User: How does an antibody grip a site where charged side chains crowd beside exposed hydrophobic ones? My target is a bacterial plasmid stabilization system protein.

Target: MKYEFHPAALQEYAEAVEFFAQKDRHQDFIDIIESSIFRVISAPERWPVVQGEIRRYLTPKFSYAILYRVFSDRVVIAAVMSCRRDPNYWQDRLES

Starting Fv: VH: QITLKESGPTLVKPTQTLTLTCTVSGFSLTDYEVHWIRQPPGKALEWLGVINEKGKTTYNAAFMSRLTITKDNSKNQVVLTMNNMDPVDTATYYCARIDVYDADDEYWGQGTLVTVSS VL: DIQMTQSPSSLSASVGDRVTITCKASQDIGVVLAWYQQKPGKAPKLLIYDADTRATGVPDRFSGSGYGTDFTFTISSLQPEDIATYFCQQSLNPPWTFGQGTKLEIK

Here is the predicted structure of the unmutated complex.
């Protein structure tokens, strides 16, 4: 299944990569996020719904979550979220 | 250097309103979240809530009826207000910046003990 | 709310001993678990995050493991300066919740 990022999710992903680059951990972080997205699009309805139509995939490292919504033809990544932040900051993103 | 410091009264009478101020330095409140956590003497830490960089709050449901967190970005201050204090609210109160991206950048204030007693 | 249950509640050990503390979450939290050290009158200090990753400057004798609901914290060789209370914390779902703590003493 194909996928796309909500613009705010792409921006926060890029910002996290820049942060981890300063710690020389960015390649490991990118590998984890990209493999997590692959698992999501391979079985989009496998992971739990956490709010409305939004599902959450927990990454195996970094304590991140991929928040996403499944449409008929694609997956939209709503957030690349650190689990240590305010869990509600992304909720307005998919009101389109 | 990144610092957080809690200030306010150390003694409050039952039914009164507690107001604590967290003054931050070394970072901007427009870029980071600030959490409030308390610890009753000899007991586990209790998370009270968070105010994010855009000023949106999330509260622990156990306290939300009497808890308000606000901030003033220009003054580098985050304010906790808790109504109707009770002796069980006696605790050390902390503010903390917990990194959005990585836990290694976690900063806590020194804490302030607030005693609720007649 | 996700409850965090630690065992034991207190522990007495000798310098050089291997110390093990466990933490159980009431539901699956993946690896979203931290371990803190707290000394009297001080703010908590982060030791381990992501269940198994040492925070910067934390000695190698401190380690963590686990996934899902069952987590373990280990001090491989206890030192005198390790006298403290230790507790786990989950941050997967608010409210963020902490274990009740394990008081570690040197006998």
């Amino acid at each position: 299944m194909k996928y796309e990022f909500h613009p705010a999710a792409l921006q926060e992903y890029a910002e996290a990569v820049e942060f981890f680059a300063q710690k020389d951990r960015h390649q490991d972080f990118i590998d984890i996020i990209e493999s997590s997205i692959f698992r999501v699009i391979s079985a989009p309805e496998r992971w739990p719904v956490v709010q409305g139509e939004i599902r959450r995939y927990l990454t195996p490292k970094f304590s991140y979550a991929i928040l996403y919504r499944v449409f008929s033809d694609r997956v939209v990544i709503a957030a690349v979220m650190s689990c240590r932040r305010d869990p509600n900051y992304w909720q307005d993103r998919l009101e389109s | 250097q990144i610092t957080l410091k809690e200030s306010g009264p150390t003694l409050v009478k039952p039914t009164q309103t507690l107001t604590l101020t967290c003054t931050v330095s070394g970072f901007s409140l427009t870029d980071y979240e600030v959490h409030w956590i308390r610890q009753p003497p000899g007991k586990a830490l209790e998370w009270l809530g968070v105010i994010n960089e855009k000023g949106k709050t999330t509260y622990n449901a156990a306290f939300m009826s009497r808890l308000t967190i606000t901030k003033d970005n220009s003054k580098n201050q985050v304010v906790l207000t808790m109504n109707n204090m009770d002796p069980v609210d006696t605790a050390t109160y902390y503010c903390a910046r917990i990194d959005v991206y990585d836990a290694d950048d976690e900063y806590w204030g020194q804490g302030t003990l607030v005693t609720v007693s007649s | 709310d996700i409850q965090m249950t630690q065992s034991p509640s207190s522990l007495s050990a000798s310098v050089g001993d291997r110390v093990t503390i466990t933490c159980k979450a009431s539901q699956d939290i993946g690896v979203v678990l931290a371990w803190y050290q707290q000394k009297p009158g001080k703010a908590p200090k982060l030791l381990i995050y992501d269940a198994d990753t040492r925070a910067t400057g934390v000695p190698d004798r401190f380690s963590g493991s686990g996934y899902g609901t069952d987590f373990t914290f280990t001090i491989s060789s206890l030192q005198p300066e390790d006298i403290a209370t230790y507790f786990c914390q989950q941050s997967l779902n608010p409210p963020w919740t902490f274990g009740q703590g394990t008081k570690l003493e040197i006998k």

Reply: It has to pair the charges while covering the nonpolar surface. This Fv meets a target loop bearing R84, R85 and D86, another running from P60 to S63, and a helix around F19. Numbering is sequential along each chain, and antibody residues are marked heavy or light. All structures and binding outcomes here are computed rather than measured.

User: Light V31 rests against target P60. Would V31S be a step backward?

Reply: No, a large predicted step forward, and this mutant becomes the working design. Serine only grazes target P60, K61 and S63, but light V32 gains packing against target L58, and heavy N52 and T58 against target D86 and P87. A smaller, polar side chain may let the antibody settle closer.

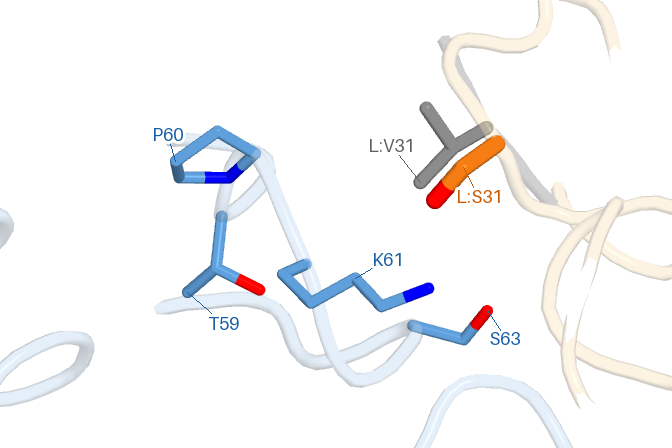
Light V31S near target T59, P60, K61 and S63, with the old side chain gray, the new one orange and target residues blue. Only one of the repeated predictions is pictured each time, with dashes for its possible hydrogen bonds; the text goes by what most predictions agree on, which may be fewer bonds.

User: Heavy D99 has no consistent contact with the target. Is D99P something I'd regret ordering?

Reply: Not really; predicted binding is about the same, so the working design stays. Proline finds no lasting partner either, which may explain the tolerance, although light S91 loses its hydrogen bond to the target C83 backbone.

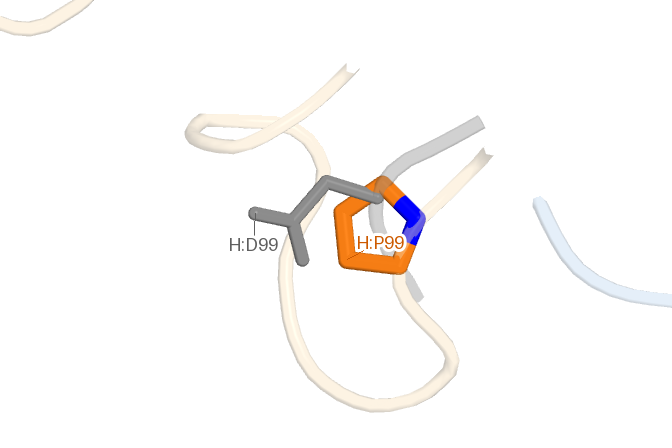
Heavy D99P, with no target residue near enough to show.

User: Light W96 lies against target R84 and R85. Does W96E leave the target bound more firmly?

Reply: No, far less firmly in the model. Glutamate only brushes target R84, and the packing gained with light V31S disappears. An acid might seem to suit arginines, but these apparently favor a broad ring here.

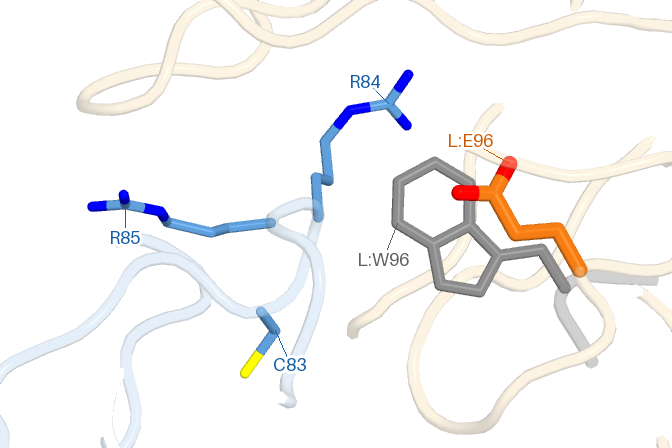
Light W96E beside target C83, R84 and R85.

User: Light V32 touches target L58, S63 and C83. After V32M, how well does the antibody bind?

Reply: Much less well than before, by prediction. Methionine touches the same residues, and heavy D102 gains a salt bridge to target R25. However, light D50, S91 and L92 lose interactions with target K61, C83 and R56, respectively. The longer side chain probably crowds its neighbors out of position.

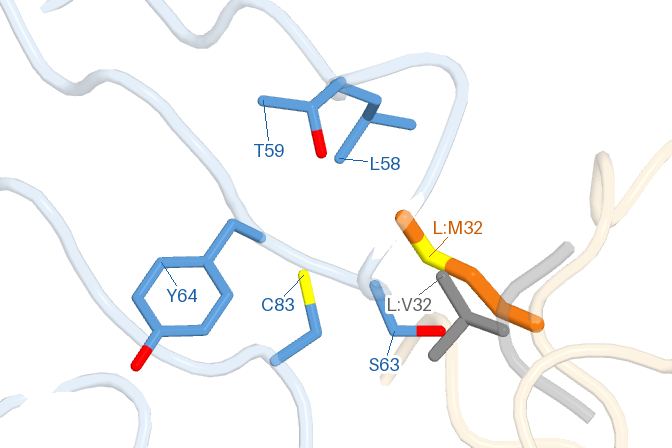
Light V32M among target L58, S63, Y64 and C83.

User: Heavy E33 packs against target R85 and D86, forming a salt bridge with the first and a hydrogen bond to the second's backbone. Would swapping to E33K improve our hit?

Reply: No, expect a major setback. The modelled pose is too uncertain to describe new contacts. A plausible cause is repulsion between the lysine and target R85.

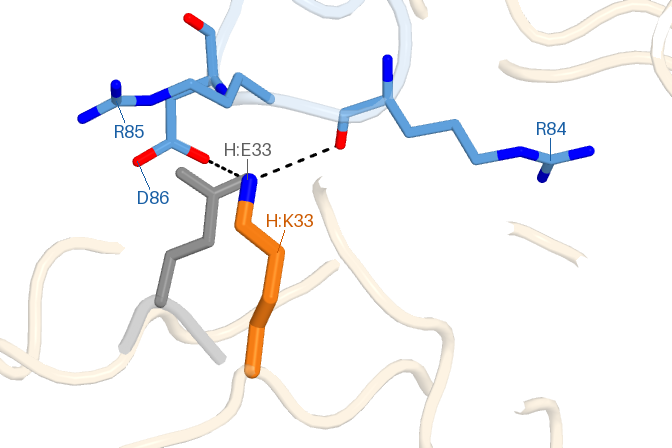
Heavy E33K with target R84, R85 and D86.

User: Take that same partner of target R85 and make heavy E33Q. Is this a better binder than the working design?

Reply: No, it is predicted to be far poorer. Glutamine still touches target R85 and hydrogen-bonds to the target backbone at R84 and D86, but cannot form the salt bridge. Light-chain contacts with target L58 and K61 also go. Together, the two substitutions suggest that the negative charge itself matters.

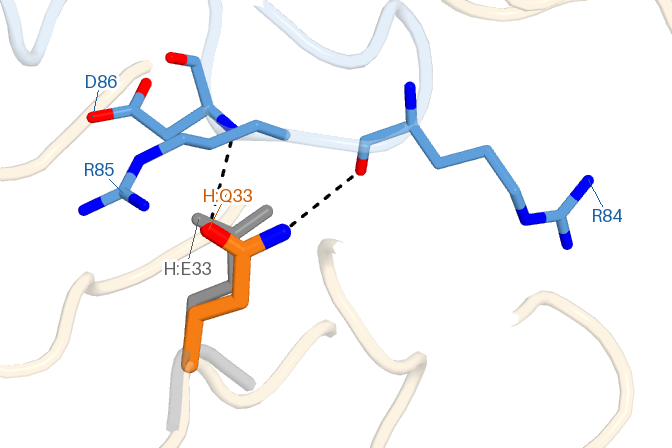
Heavy E33Q with target R84, R85 and D86.

User: Heavy Y101 covers E15, A16 and F19 on the target helix. Would Y101W be a step backward?

Reply: Yes, computed binding worsens. Tryptophan keeps target A16 and F19 but loses E15, and light D50 loses its salt bridge to target K61. The bulkier ring may fit the helix less well.

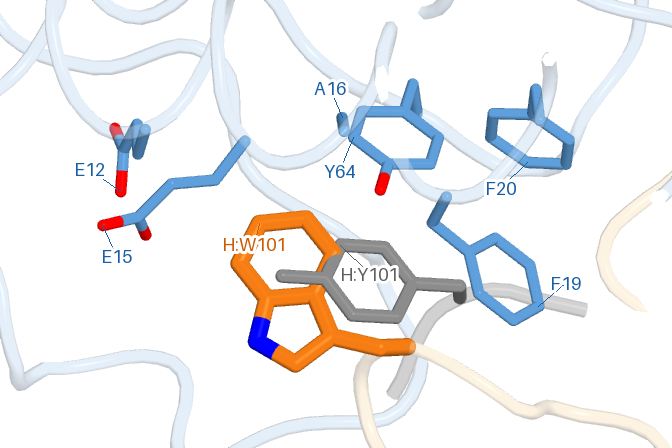
Heavy Y101W near target E15, A16, F19 and F20.

User: At that same helix contact, is heavy Y101T something I'd regret ordering?

Reply: Probably; predicted binding gets worse. Threonine reaches only target F19, and heavy I98 comes away from target R84. A hydroxyl on so short a side chain seems unable to replace tyrosine's reach.

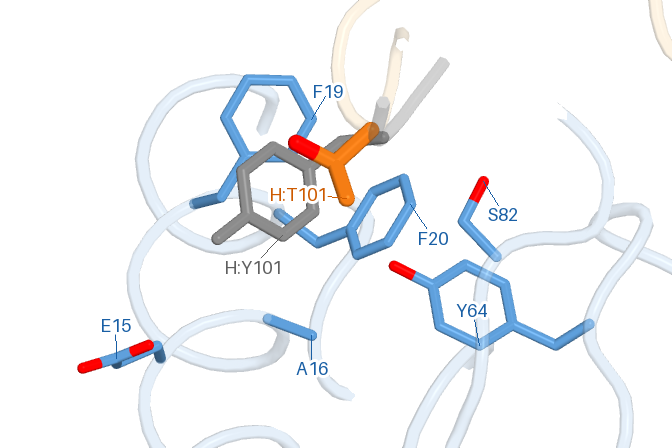
Heavy Y101T near target E15, A16, F19 and Y64.

User: Light D50 touches target K61 and F62, pairs with the charge of K61, and hydrogen-bonds to the F62 and S63 backbone and the S63 side chain. Does D50V hold the target more firmly?

Reply: No, the prediction is a far weaker hold, with no reliable pose to inspect. Valine's side chain offers neither charge nor hydrogen bonds, so losing that polar network is the likely cause.

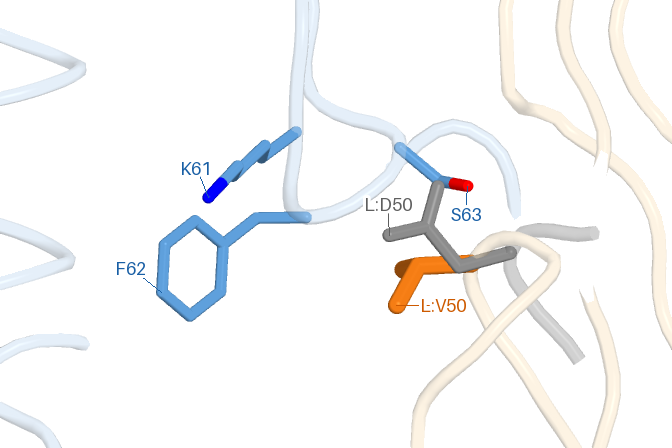
Light D50V beside target K61, F62 and S63.

User: Heavy D102 leans on target F19 and F20. After D102E, how well does the antibody bind?

Reply: About as well as before in the model, so aspartate stays. Glutamate touches target F19 and K23 and forms a salt bridge with R25, while heavy K56 gains a hydrogen bond to target Q91. Light D50 lets go of target K61, so gains and losses may cancel.

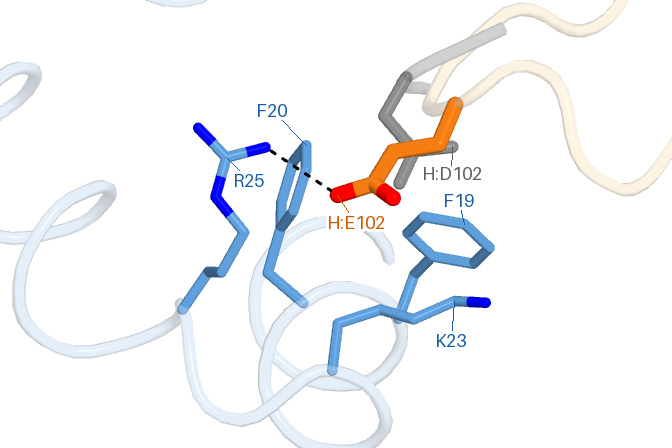
Heavy D102E among target F19, F20, K23 and R25.

User: Back to light W96, against target R84 and R85. Would swapping the working design for the W96Y mutant improve our hit?

Reply: No, it is a predicted setback. Tyrosine hydrogen-bonds to the target R85 backbone but gives up the packing against both arginines. Light V32 also loses target L58, and light S91 its bond to target C83. The penalty is milder than with glutamate, suggesting that a smaller ring does part of tryptophan's job.

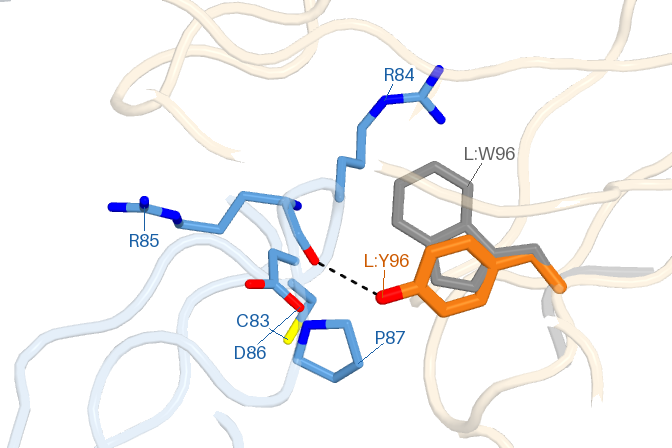
Light W96Y along target residues C83 to P87.

User: Light T53 only skims target K61. Is the T53Y version a better binder than the working design?

Reply: Yes, it is predicted to be the better binder, and it becomes the working design, retaining light V31S. Tyrosine lies against target R25. Aromatic rings pair well with arginine's flat, charged end and its carbon stem, so the added surface probably helps.

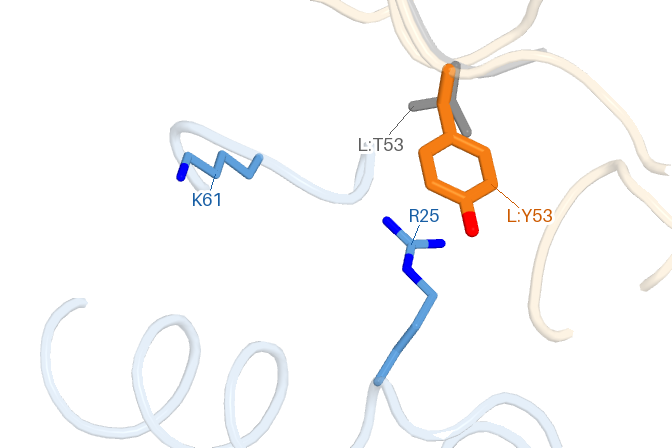
Light T53Y with target R25 and K61.

User: With light Y53 now against target R25, would Y53S be a step backward?

Reply: Yes, modelled binding worsens. Serine hardly reaches target R25, supporting a role for the ring. Heavy Y101 also trades target E15 and Y64 for F20, and the heavy D99 backbone gains a bond to target R84, so the cause may not be purely local.

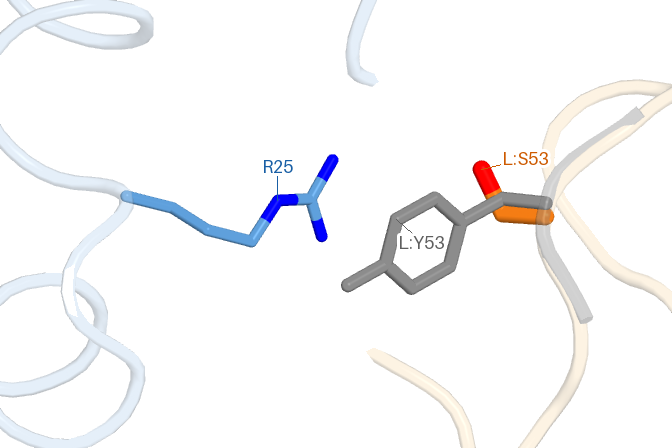
Light Y53S beside target R25.

User: In this working design, heavy Y101 covers target E15, A16 and F19, hydrogen-bonds to E15, and bonds through its backbone to target Y64. Would I regret ordering Y101I?

Reply: Probably; binding is expected to weaken. Isoleucine retains only target F19. Heavy D102 loses target F20, while heavy A103 and light Q89 lose interactions with target R84. Hydrophobicity alone appears insufficient without tyrosine's shape and polar tip.

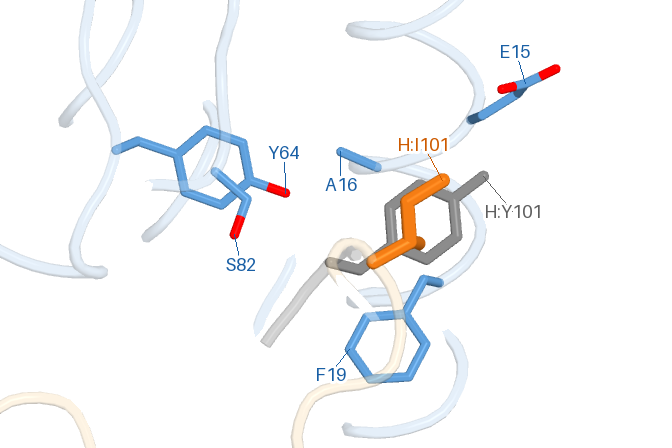
Heavy Y101I near target E15, A16, F19 and Y64.

User: Light S91 hydrogen-bonds to the target C83 backbone and touches target R84. Does S91Y leave the target bound more firmly?

Reply: No, about as firmly by prediction, so serine stays. Tyrosine hydrogen-bonds to target S63 instead and packs against S63, C83 and R84. The extra contact may merely offset the lost backbone bond and the cost of fitting a ring.

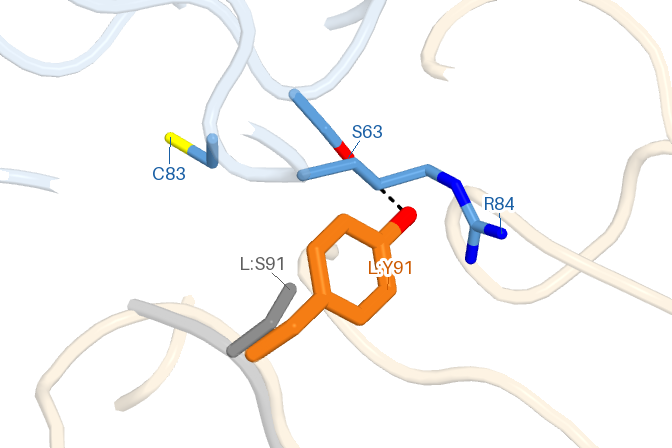
Light S91Y among target S63, C83 and R84.

User: Which design comes out best overall?

Reply: The light V31S/T53Y mutant, with the heavy chain unchanged. It is predicted to bind far better than the starting Fv, and its interface is modelled with confidence.

Final Fv: VH: QITLKESGPTLVKPTQTLTLTCTVSGFSLTDYEVHWIRQPPGKALEWLGVINEKGKTTYNAAFMSRLTITKDNSKNQVVLTMNNMDPVDTATYYCARIDVYDADDEYWGQGTLVTVSS VL: DIQMTQSPSSLSASVGDRVTITCKASQDIGSVLAWYQQKPGKAPKLLIYDADYRATGVPDRFSGSGYGTDFTFTISSLQPEDIATYFCQQSLNPPWTFGQGTKLEIK

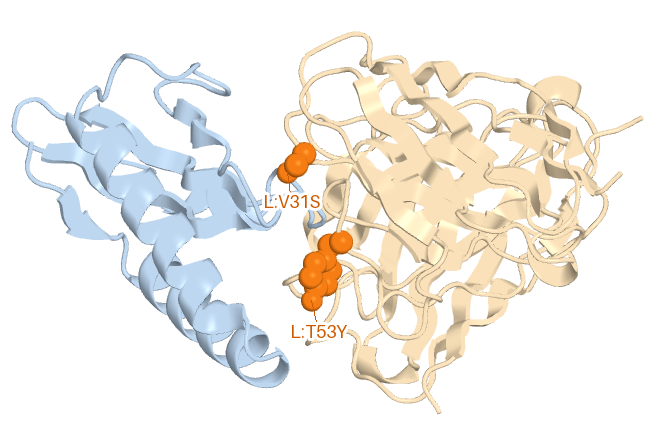
The whole final complex, target pale blue and antibody pale orange, with the light V31S/T53Y side chains as orange spheres.

User: What does this target want from a binder?

Reply: The predictions favor two acidic anchors: heavy E33 at target R85, and light D50 at the target loop around F62 and S63. The latter's hydrogen bonds probably matter more than its salt bridge to target K61, which the final design lacks.

They also favor particular aromatics: light W96 against target R84 and R85, heavy Y101 across target E15, A16 and F19, and light Y53 against target R25. Near target L58 to S63, compact side chains fare best, with serine at light 31 and valine at light 32. Heavy D99P, heavy D102E and light S91Y are tolerated without predicted gain.

On this evidence, avoid removing either anchor's charge, lengthening light 32, or exchanging those aromatics, since even another ring falls short at light 96 and heavy 101. An acid is not automatically welcome near the target's arginines: the predictions favor one at heavy 33, but a broad ring at light 96.